How does a small protein hold on to a site that is part greasy helix and part polar strand? The target, a LacI/GalR-like sensor domain-containing transcriptional regulator, presents exposed leucines and methionines beside a strand edge whose backbone invites hydrogen bonds. All structures and outcomes here are computed predictions, with no experiment behind them.

Target sequence: MFSVIKHLKDSGAKTIGVVTSKETELTSMLRLKETEEACRFYDVCLPRKLIVEGEHSISGGAEAVETLLASNLFPDALVCFSDLLSVGAIKQLKDQGIGVPEDVLVTGFDDTPFAELFRPSLTTVRQPVERMARTAVSMLLEASSSVSHYRLPGRLIRRESTLLEASYQD

Starting binder: SNLRFLGEGRIPLRDRGEDYVIIVETFITEEGRPLIIPRLYRPGSTDALNQVDILENADDSWDLTLHRLQ

Computed backbone of the complex, before any changes:
């Protein structure tokens, strides 16, 4: 979550909201704690009333945005704890006439096929699955080597949902 | 237990002329984090040579920790 919050801060966000899921409650609690720590580190506001929960579905993401829009404090960016929630959130924002990224930045998590196929395309976190597999096999086969621990980061994939410029013109 | 078992996989492997099998077990911790444990075996052995604990962190990183078992 630190790379996500840094990106949003660098993109001009001052206040963020979070869309989380009941179905991954324990993972969501840990991810929320990390998000709160990152917000403190980068001096970004995360008001408690802008932390909303939905079912892990497109409709759950849309309903979470409806709840968020009922508050009198509107975020500059919305951090969704999955790509599926993000798709629902963006849909509901658009249905309310709110532009992404123009009015609200949106990020997801997982880098699913949805992230590239929808418009706007979704800024999200890609897990280092191939590097984990290669590193683990190397560690198993070369156990007498000096290195016994690696930490592999997730990668933020920047797309249209957090970029206001036409830099996507390949 | 502290871990909930999700599944296992079996990967035959040949390295530098030697045959091995990797058996991968996947768990969920009490904290709700994925834990993936590949173990290295010689064919026909029930005693693992090594294992790597692969744990997802809340900061989108993954810790890979080698345990030498022999």
């Amino acid at each position: 979550m630190f790379s996500v919050i840094k990106h949003l801060k660098d993109s001009g966000a001052k206040t963020i909201g979070v869309v989380t899921s009941k179905e991954t409650e324990l993972t969501s609690m840990l991810r929320l704690k990390e998000t709160e720590e990152a917000c403190r580190f980068y001096d970004v506001c995360l008001p408690r009333k802008l932390i909303v929960e939905g079912e892990h579905s497109i409709s759950g993401g849309a309903e979470a945005v409806e709840t968020l829009l009922a508050s009198n404090l509107f975020p500059d960016a919305l951090v969704c704890f999955s790509d599926l929630l993000s798709v629902g959130a963006i849909k509901q924002l658009k249905d309310q006439g709110i532009g992404v990224p123009e009015d609200v930045l949106v990020t997801g998590f997982d880098d699913t096929p949805f992230a590239e196929l929808f418009r706007p395309s979704l800024t999200t976190v890609r897990q280092p699955v191939e590097r984990m597999a290669r590193t683990a096999v190397s560690m198993l086969l070369e156990a007498s080597s000096s290195v016994s621990h690696y930490r592999l980061p997730g990668r933020l994939i920047r797309r249209e949902s957090t970029l206001l410029e036409a830099s996507y013109q390949d | 237990s502290n871990l909930r078992f999700l599944g296992e996989g079996r990967i035959p492997l040949r390295d530098r002329g030697e045959d091995y099998v990797i058996i991968v077990e996947t768990f969920i911790t009490e904290e709700g984090r994925p834990l993936i444990i590949p173990r290295l075996y010689r064919p026909g052995s029930t005693d693992a040579l090594n294992q790597v604990d692969i744990l997802e962190n809340a900061d989108d990183s993954w810790d890979l920790t080698l345990h030498r078992l022999q």

The binder has 70 residues, so any higher number belongs to the target. Its fifth strand pairs with the target's backbone from Ser148 to Gly154, while its sheet covers the helix bearing Met139, Leu140 and Leu141. Each variant is compared with the working design, the best so far.

## Variant 1

Q: Would E18R, D60N and L64F make predicted binding weaker or stronger?

A: Weaker, most likely. Binder Phe64 keeps leucine's contacts and adds Tyr150, but Asn60 gives up aspartate's packing against Phe109 and Val125, and Trp62 leaves Pro128. Position 18 stays clear of the target. The larger ring may displace its strand neighbours.

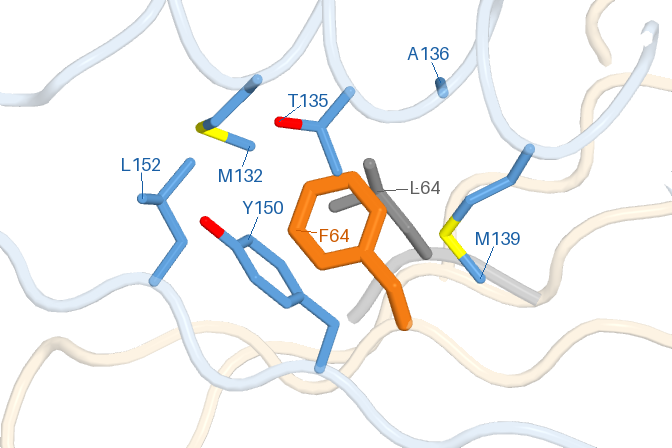
L64F, old side chain gray and new orange, among target Met132, Met139 and Tyr150 in blue. Only one of the repeated predictions is pictured each time, with dashes for its possible hydrogen bonds; the discussion ignores those that don't recur across predictions.

## Variant 2

Q: Do I54M, E56S and D60G give a better predicted binder?

A: Yes, and this becomes the working design. Binder Met54 settles against Met132 and Ala136, which isoleucine only grazed. Ser56 forfeits a salt bridge to target Arg31, and Gly60 loses aspartate's packing and hydrogen bonds. Better coverage of the helix may outweigh those losses, though no substitution is isolated.

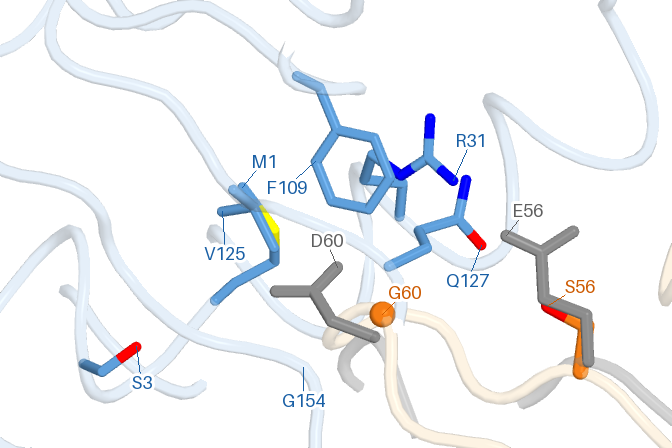
D60G and E56S with target Arg31, Phe109, Val125 and Gln127.

## Variant 3

Q: Do A58I and D63H push predicted affinity up or down?

A: Sharply down, with no reliable bound structure. Binder Ala58 lay against target Arg31 and Glu34, where isoleucine may not fit. Asp63 hydrogen-bonded to His149 and paired with Arg151, and histidine lacks the negative charge for that salt bridge.

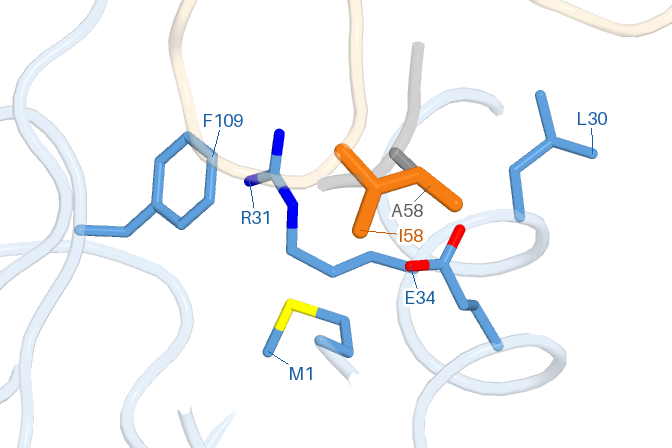
A58I laid onto the earlier pose, near target Leu30, Arg31 and Glu34.

## Variant 4

Q: Would D15W, I22M, E31L and N50S be a step backward?

A: Yes, predicted binding worsens. Binder Trp15 adds contact with Glu142 and Met22 with Val137, while Leu31 remains peripheral. However, Ser50 loses asparagine's hydrogen bond to the Leu140 backbone, perhaps being too short, and binder Leu13 and Tyr20 both leave Leu141.

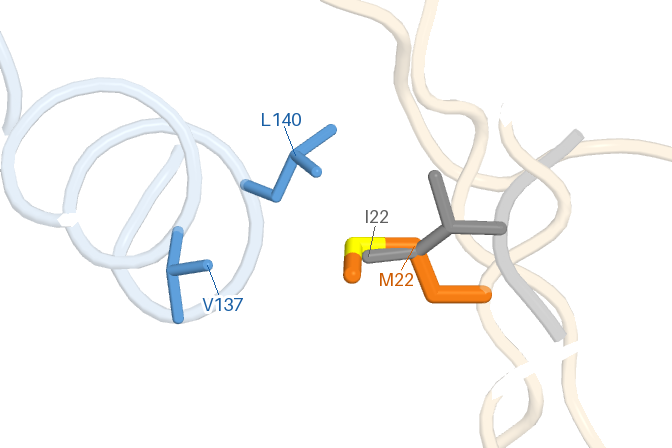
I22M beside target Val137 and Leu140.

## Variant 5

Q: Is modelled binding lower or higher after Q51L, S56V, W62F and R68N?

A: Much lower, and the binder's placement becomes uncertain. Binder positions 51 and 56 hardly met the target, but Trp62 hydrogen-bonded to Gln127, and Arg68 to the backbone of Ala143 and Ser146. Phenylalanine lacks tryptophan's ring NH, and asparagine lacks arginine's reach, so either could contribute.

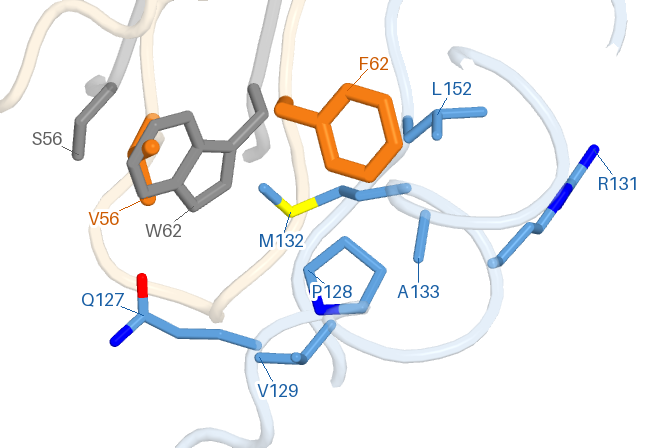
W62F and S56V laid onto the earlier pose, near target Gln127, Pro128 and Met132.

## Variant 6

Q: With I22L, G32S, L40A and L66I, should we expect weaker or stronger binding?

A: Far weaker, by prediction. Binder Leu22 still meets Leu140, but Ala40 no longer reaches Leu141, Ile66 loses Ala143, and Ser32 drops glycine's backbone hydrogen bond to target Thr27. Thinner hydrophobic cover over the helix is a plausible cause.

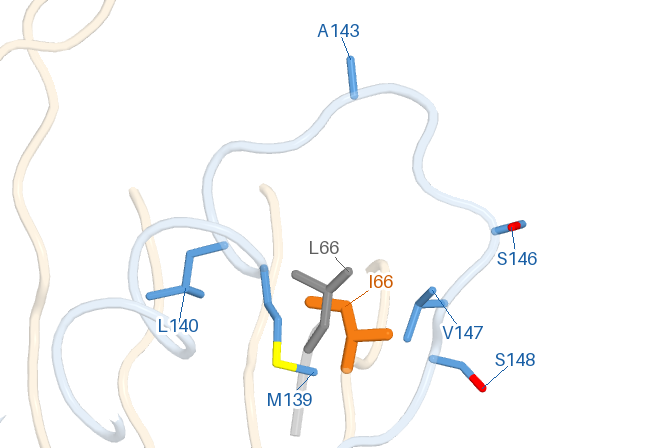
L66I with target Met139, Ala143 and Ser148.

## Variant 7

Q: Is the version with L13I, N57A, S61E and L64W a better binder?

A: No, it is predicted to be far poorer, with no dependable pose. Binder Leu13 rested on Leu141 and Ser61 on Pro153, while Asn57 brushed Arg151. Leu64 sat between helix and strand, against Ala136, Met139 and Leu152 among others, a space that tryptophan may overfill.

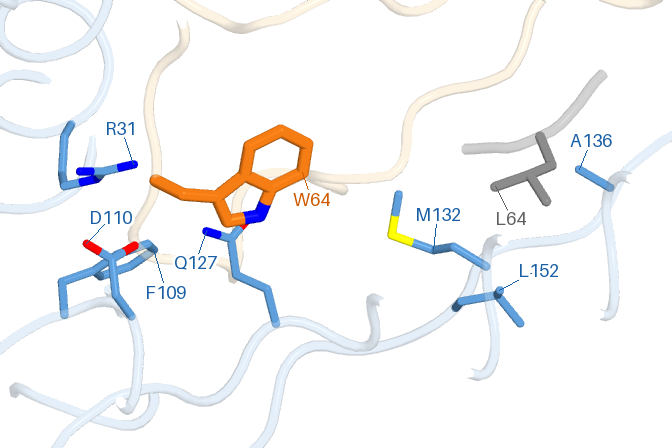
L64W laid onto the earlier pose, with target Met132, Ala136 and Leu152.

## Variant 8

Q: Which way do R33F and W62L move computed affinity?

A: Down. Binder Phe33 keeps arginine's contact with target Leu30 and adds target Thr27. Leu62 preserves the backbone pairing and the packing against Pro128 and Met132, but cannot hydrogen-bond to Gln127. This suggests that tryptophan offers more than greasy bulk.

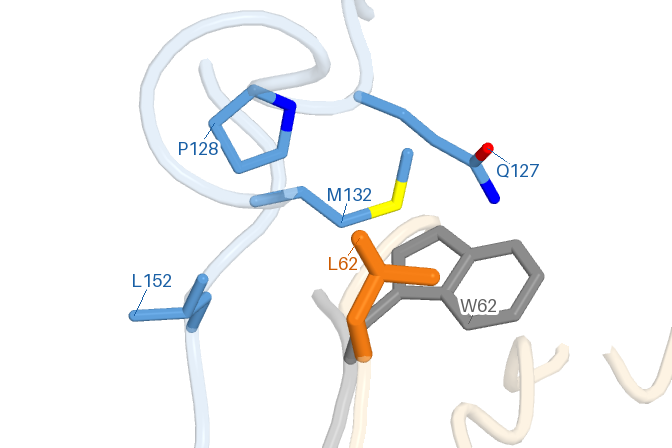
W62L with target Gln127, Pro128, Met132 and Leu152.

## Variant 9

Q: Would W62F and D63A set the binder back?

A: Yes, predicted binding worsens greatly, and no convincing complex forms. These adjacent binder substitutions remove the groups that bonded to Gln127, His149 and Arg151. Backbone pairing alone seems insufficient to secure the fifth strand.

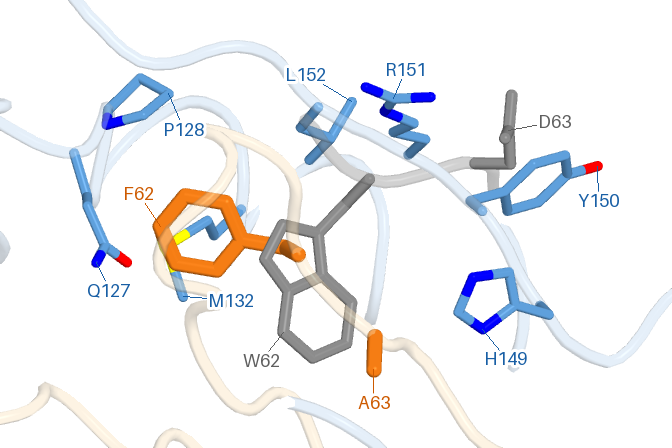
W62F and D63A with target Gln127, His149 and Arg151.

## Variant 10

Q: Is expected binding lower or higher after M54Y and L66F?

A: Lower. Binder Tyr54 keeps methionine's packing and adds hydrogen bonds to the backbone of Met132 and Ala136. Yet Phe66 stops packing against Ser148, Val52 leaves Met139, and Asp63 loses its hydrogen bond to His149. The bulky rings may pry nearby contacts apart.

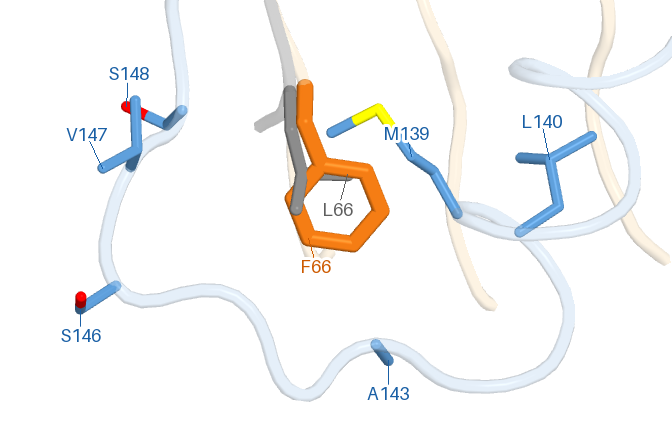
L66F with target Met139, Ala143 and Ser148.

## Variant 11

Q: Would L40F and S61P weaken or strengthen modelled binding?

A: Weaken it greatly, leaving no trustworthy pose. Binder Leu40 covered Leu140 and Leu141, where a ring might crowd. Ser61 lay against Pro153, and proline's constrained backbone could distort the pairing strand there.

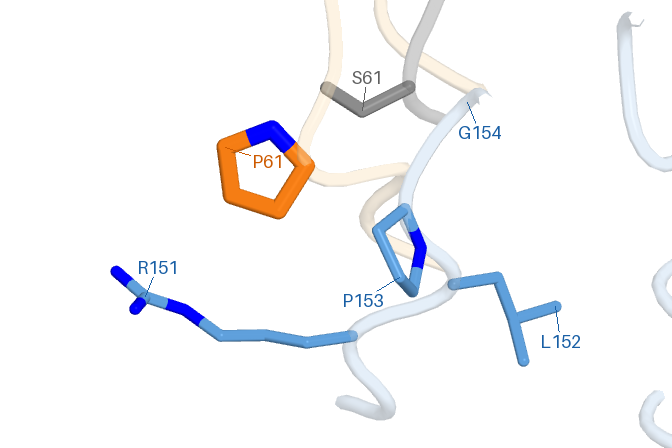
S61P near target Arg151, Leu152, Pro153 and Gly154.

## Variant 12

Q: Do R16Y, G32Q, G60D and L64F improve on the working design?

A: No, predicted binding is far poorer, and the pose is unresolved. Binder Arg16 and Gly60 only skimmed the target, Gly32 bonded to target Thr27 through its backbone, and Leu64 filled the space beside Met139. Larger side chains may cause crowding, but there are no new contacts to confirm it.

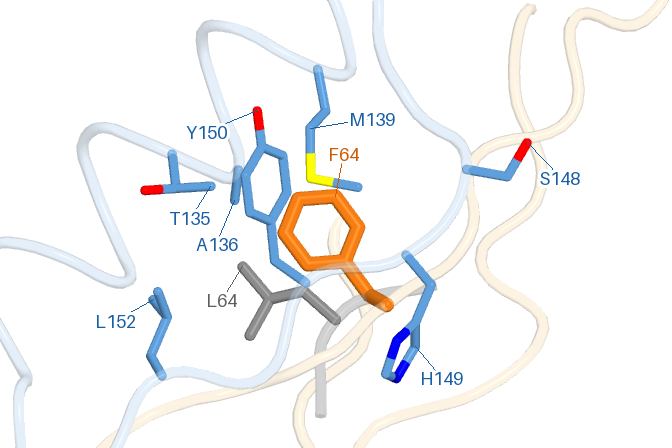
L64F laid onto the earlier pose, near target Thr135, Met139 and Tyr150.

## Variant 13

Q: Do I11V, L13I and L64F send predicted affinity up or down?

A: Down. Binder position 11 stays off the interface, and Ile13 loosens its contact with Leu141. Phe64 again gains Tyr150 while Trp62 loses Pro128. The same trade appears in variant 1, strengthening the suspicion that this ring disturbs the strand.

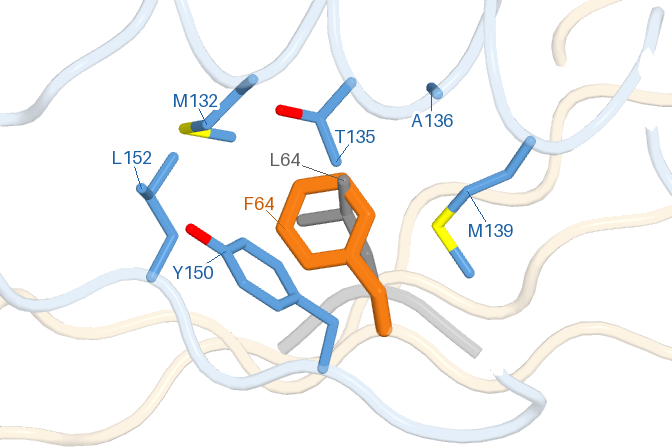
L64F among target Met132, Met139, Tyr150 and Leu152.

## Variant 14

Q: Would L13Y, E30Y, V52F and L64F be a step backward?

A: Yes, a large one in predicted binding, with no settled pose. Binder Glu30 had no steady contact, but Leu13, Val52 and Leu64 all lay against the helix, with Val52 on Met139 and Leu140. Aromatic rings at all three probably make the sheet too lumpy to seat.

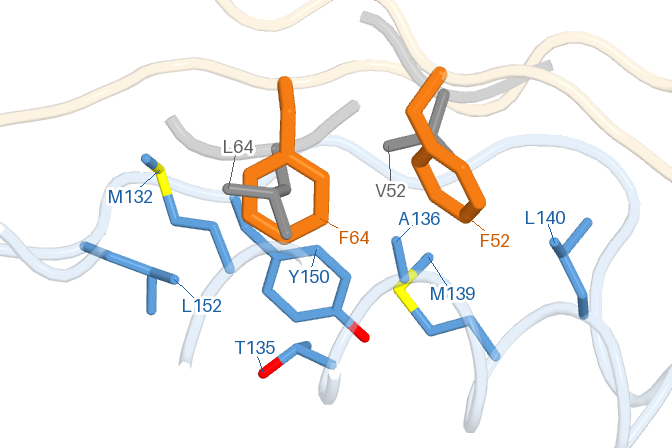
L64F and V52F with target Met139, Leu140 and Tyr150.

## Variant 15

Q: Is computed binding lower or higher after L13I, D15R, I37V and D63E?

A: Higher, and all four enter the working design. Binder Glu63 keeps aspartate's bonds to His149 and Arg151, and its longer chain also lies against Arg151. Arg15 stays on Leu141 and adds a salt bridge to Glu142. Ile13 loosens from Leu141 and Val37 makes no contact, so the charged substitutions seem the likelier contributors.

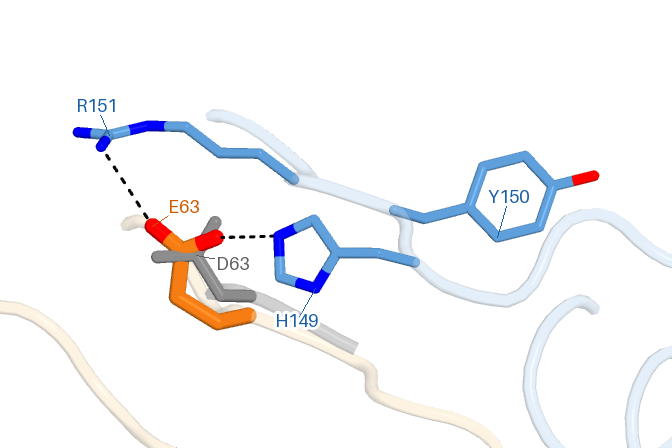
D63E with target His149, Tyr150 and Arg151.

## Variant 16

Q: Would the L40M and E63V variant bind more weakly or more strongly?

A: Far more weakly, the prediction says. Binder Met40 retains leucine's contacts with Leu140 and Leu141. Val63, however, loses the bonds to His149 and Arg151, and binder Leu64 and Thr65 also lose hydrogen bonds to His149. That points toward the missing carboxylate.

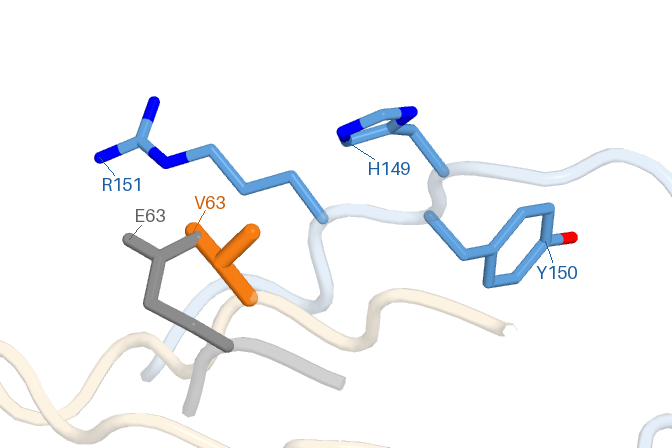
E63V with target His149, Tyr150 and Arg151.

## Variant 17

Q: Do T26I and P34L make a better predicted binder?

A: Yes, and both are carried forward. Neither original binder residue had a steady target contact; Ile26 still has none, and Leu34 merely brushes target Thr27. Binder Ile28 now rests on target Leu26, perhaps through a small shift in the sheet, but the contacts explain little else.

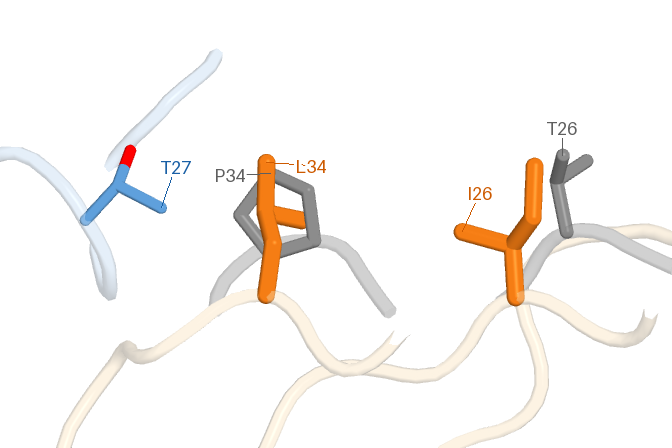
P34L and T26I with target Thr27.

## Variant 18

Q: Do I28E, Q51E and E63D push expected affinity up or down?

A: Steeply down. Binder Glu28 abandons the hydrophobic contact with target Leu26, while position 51 remains marginal. Asp63 keeps glutamate's partners, but binder Leu64 and Thr65 lose their hydrogen bonds to His149. Both the new charge at 28 and the shorter acid may matter.

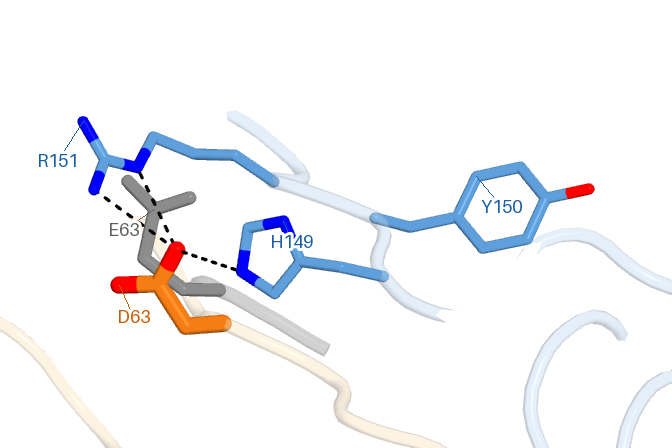
E63D with target His149, Tyr150 and Arg151.

## Variant 19

Q: Would E31D, G60K, E63N and R68S cost the binder ground?

A: Yes, predicted binding is much worse. Binder Lys60 gains a salt bridge to Asp110 and packs where glycine hardly reached. But neutral Asn63 loses the bonds to His149 and Arg151, Ser68 releases Ala143 and Ser146, and Asp31 loses a faint contact. The new ion pair apparently cannot repay these losses.

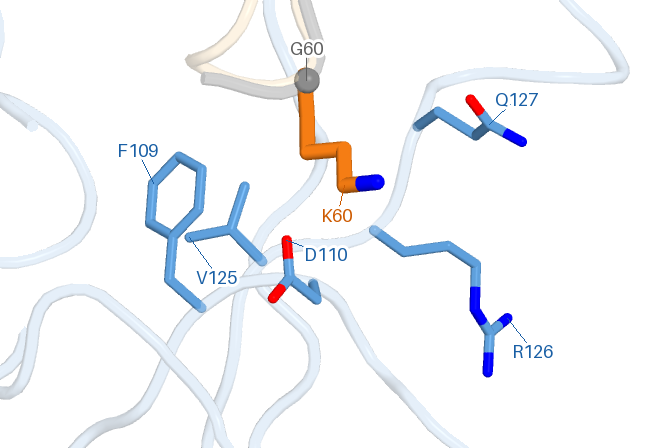
G60K, with the old binder laid onto the new pose, near target Phe109, Asp110 and Gln127.

## The resulting design

Variant 17 is the best overall, predicted to bind far better than the start and with a confidently modelled interface. It carries L13I, D15R, T26I, P34L, I37V, I54M, E56S, D60G and D63E.

Final binder: SNLRFLGEGRIPIRRRGEDYVIIVEIFITEEGRLLIVPRLYRPGSTDALNQVDMLSNADGSWELTLHRLQ

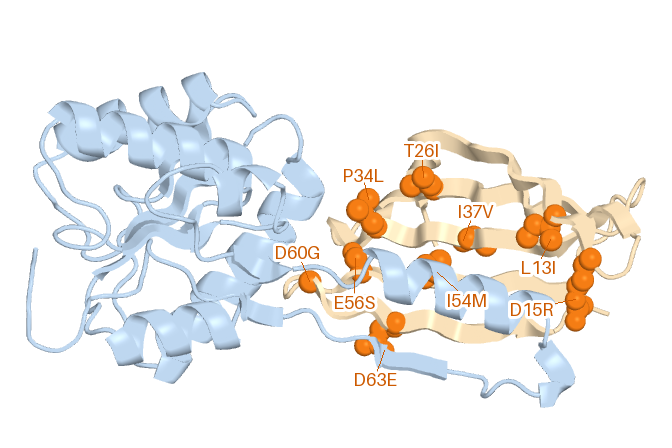
The whole final complex, target pale blue and binder pale orange, with side chains that differ from the start as orange spheres.

## What this target wants

The predictions favor an edge strand in which binder positions 62, 64 and 66 pair with the backbone of target Leu152, Tyr150 and Ser148. Tryptophan suits 62, where it both packs and bonds to Gln127. An acid, preferably glutamate, suits 63, facing His149 and Arg151. Leucines fit 64 and 66, and arginine at 68 reaches the backbone of Ala143 and Ser146.

Over the helix, they favor moderately sized hydrophobic residues on the binder: Ile22, Pro38, Leu40 and Val52 around Leu140, and Met54 against Met132 and Ala136. Binder Asn50 and Arg15 add hydrogen bonds to the helix backbone in the final model, and Ile28 covers target Leu26.

They disfavor aromatic rings at binder position 64, loss of the acid at 63, replacement of Trp62, and proline in the pairing strand. Variants that shorten residues 40, 50 or 68, or put a charge at 28, also fare poorly. Because substitutions always come in groups here, the recurring patterns at 62, 63 and 64 are the firmest guidance.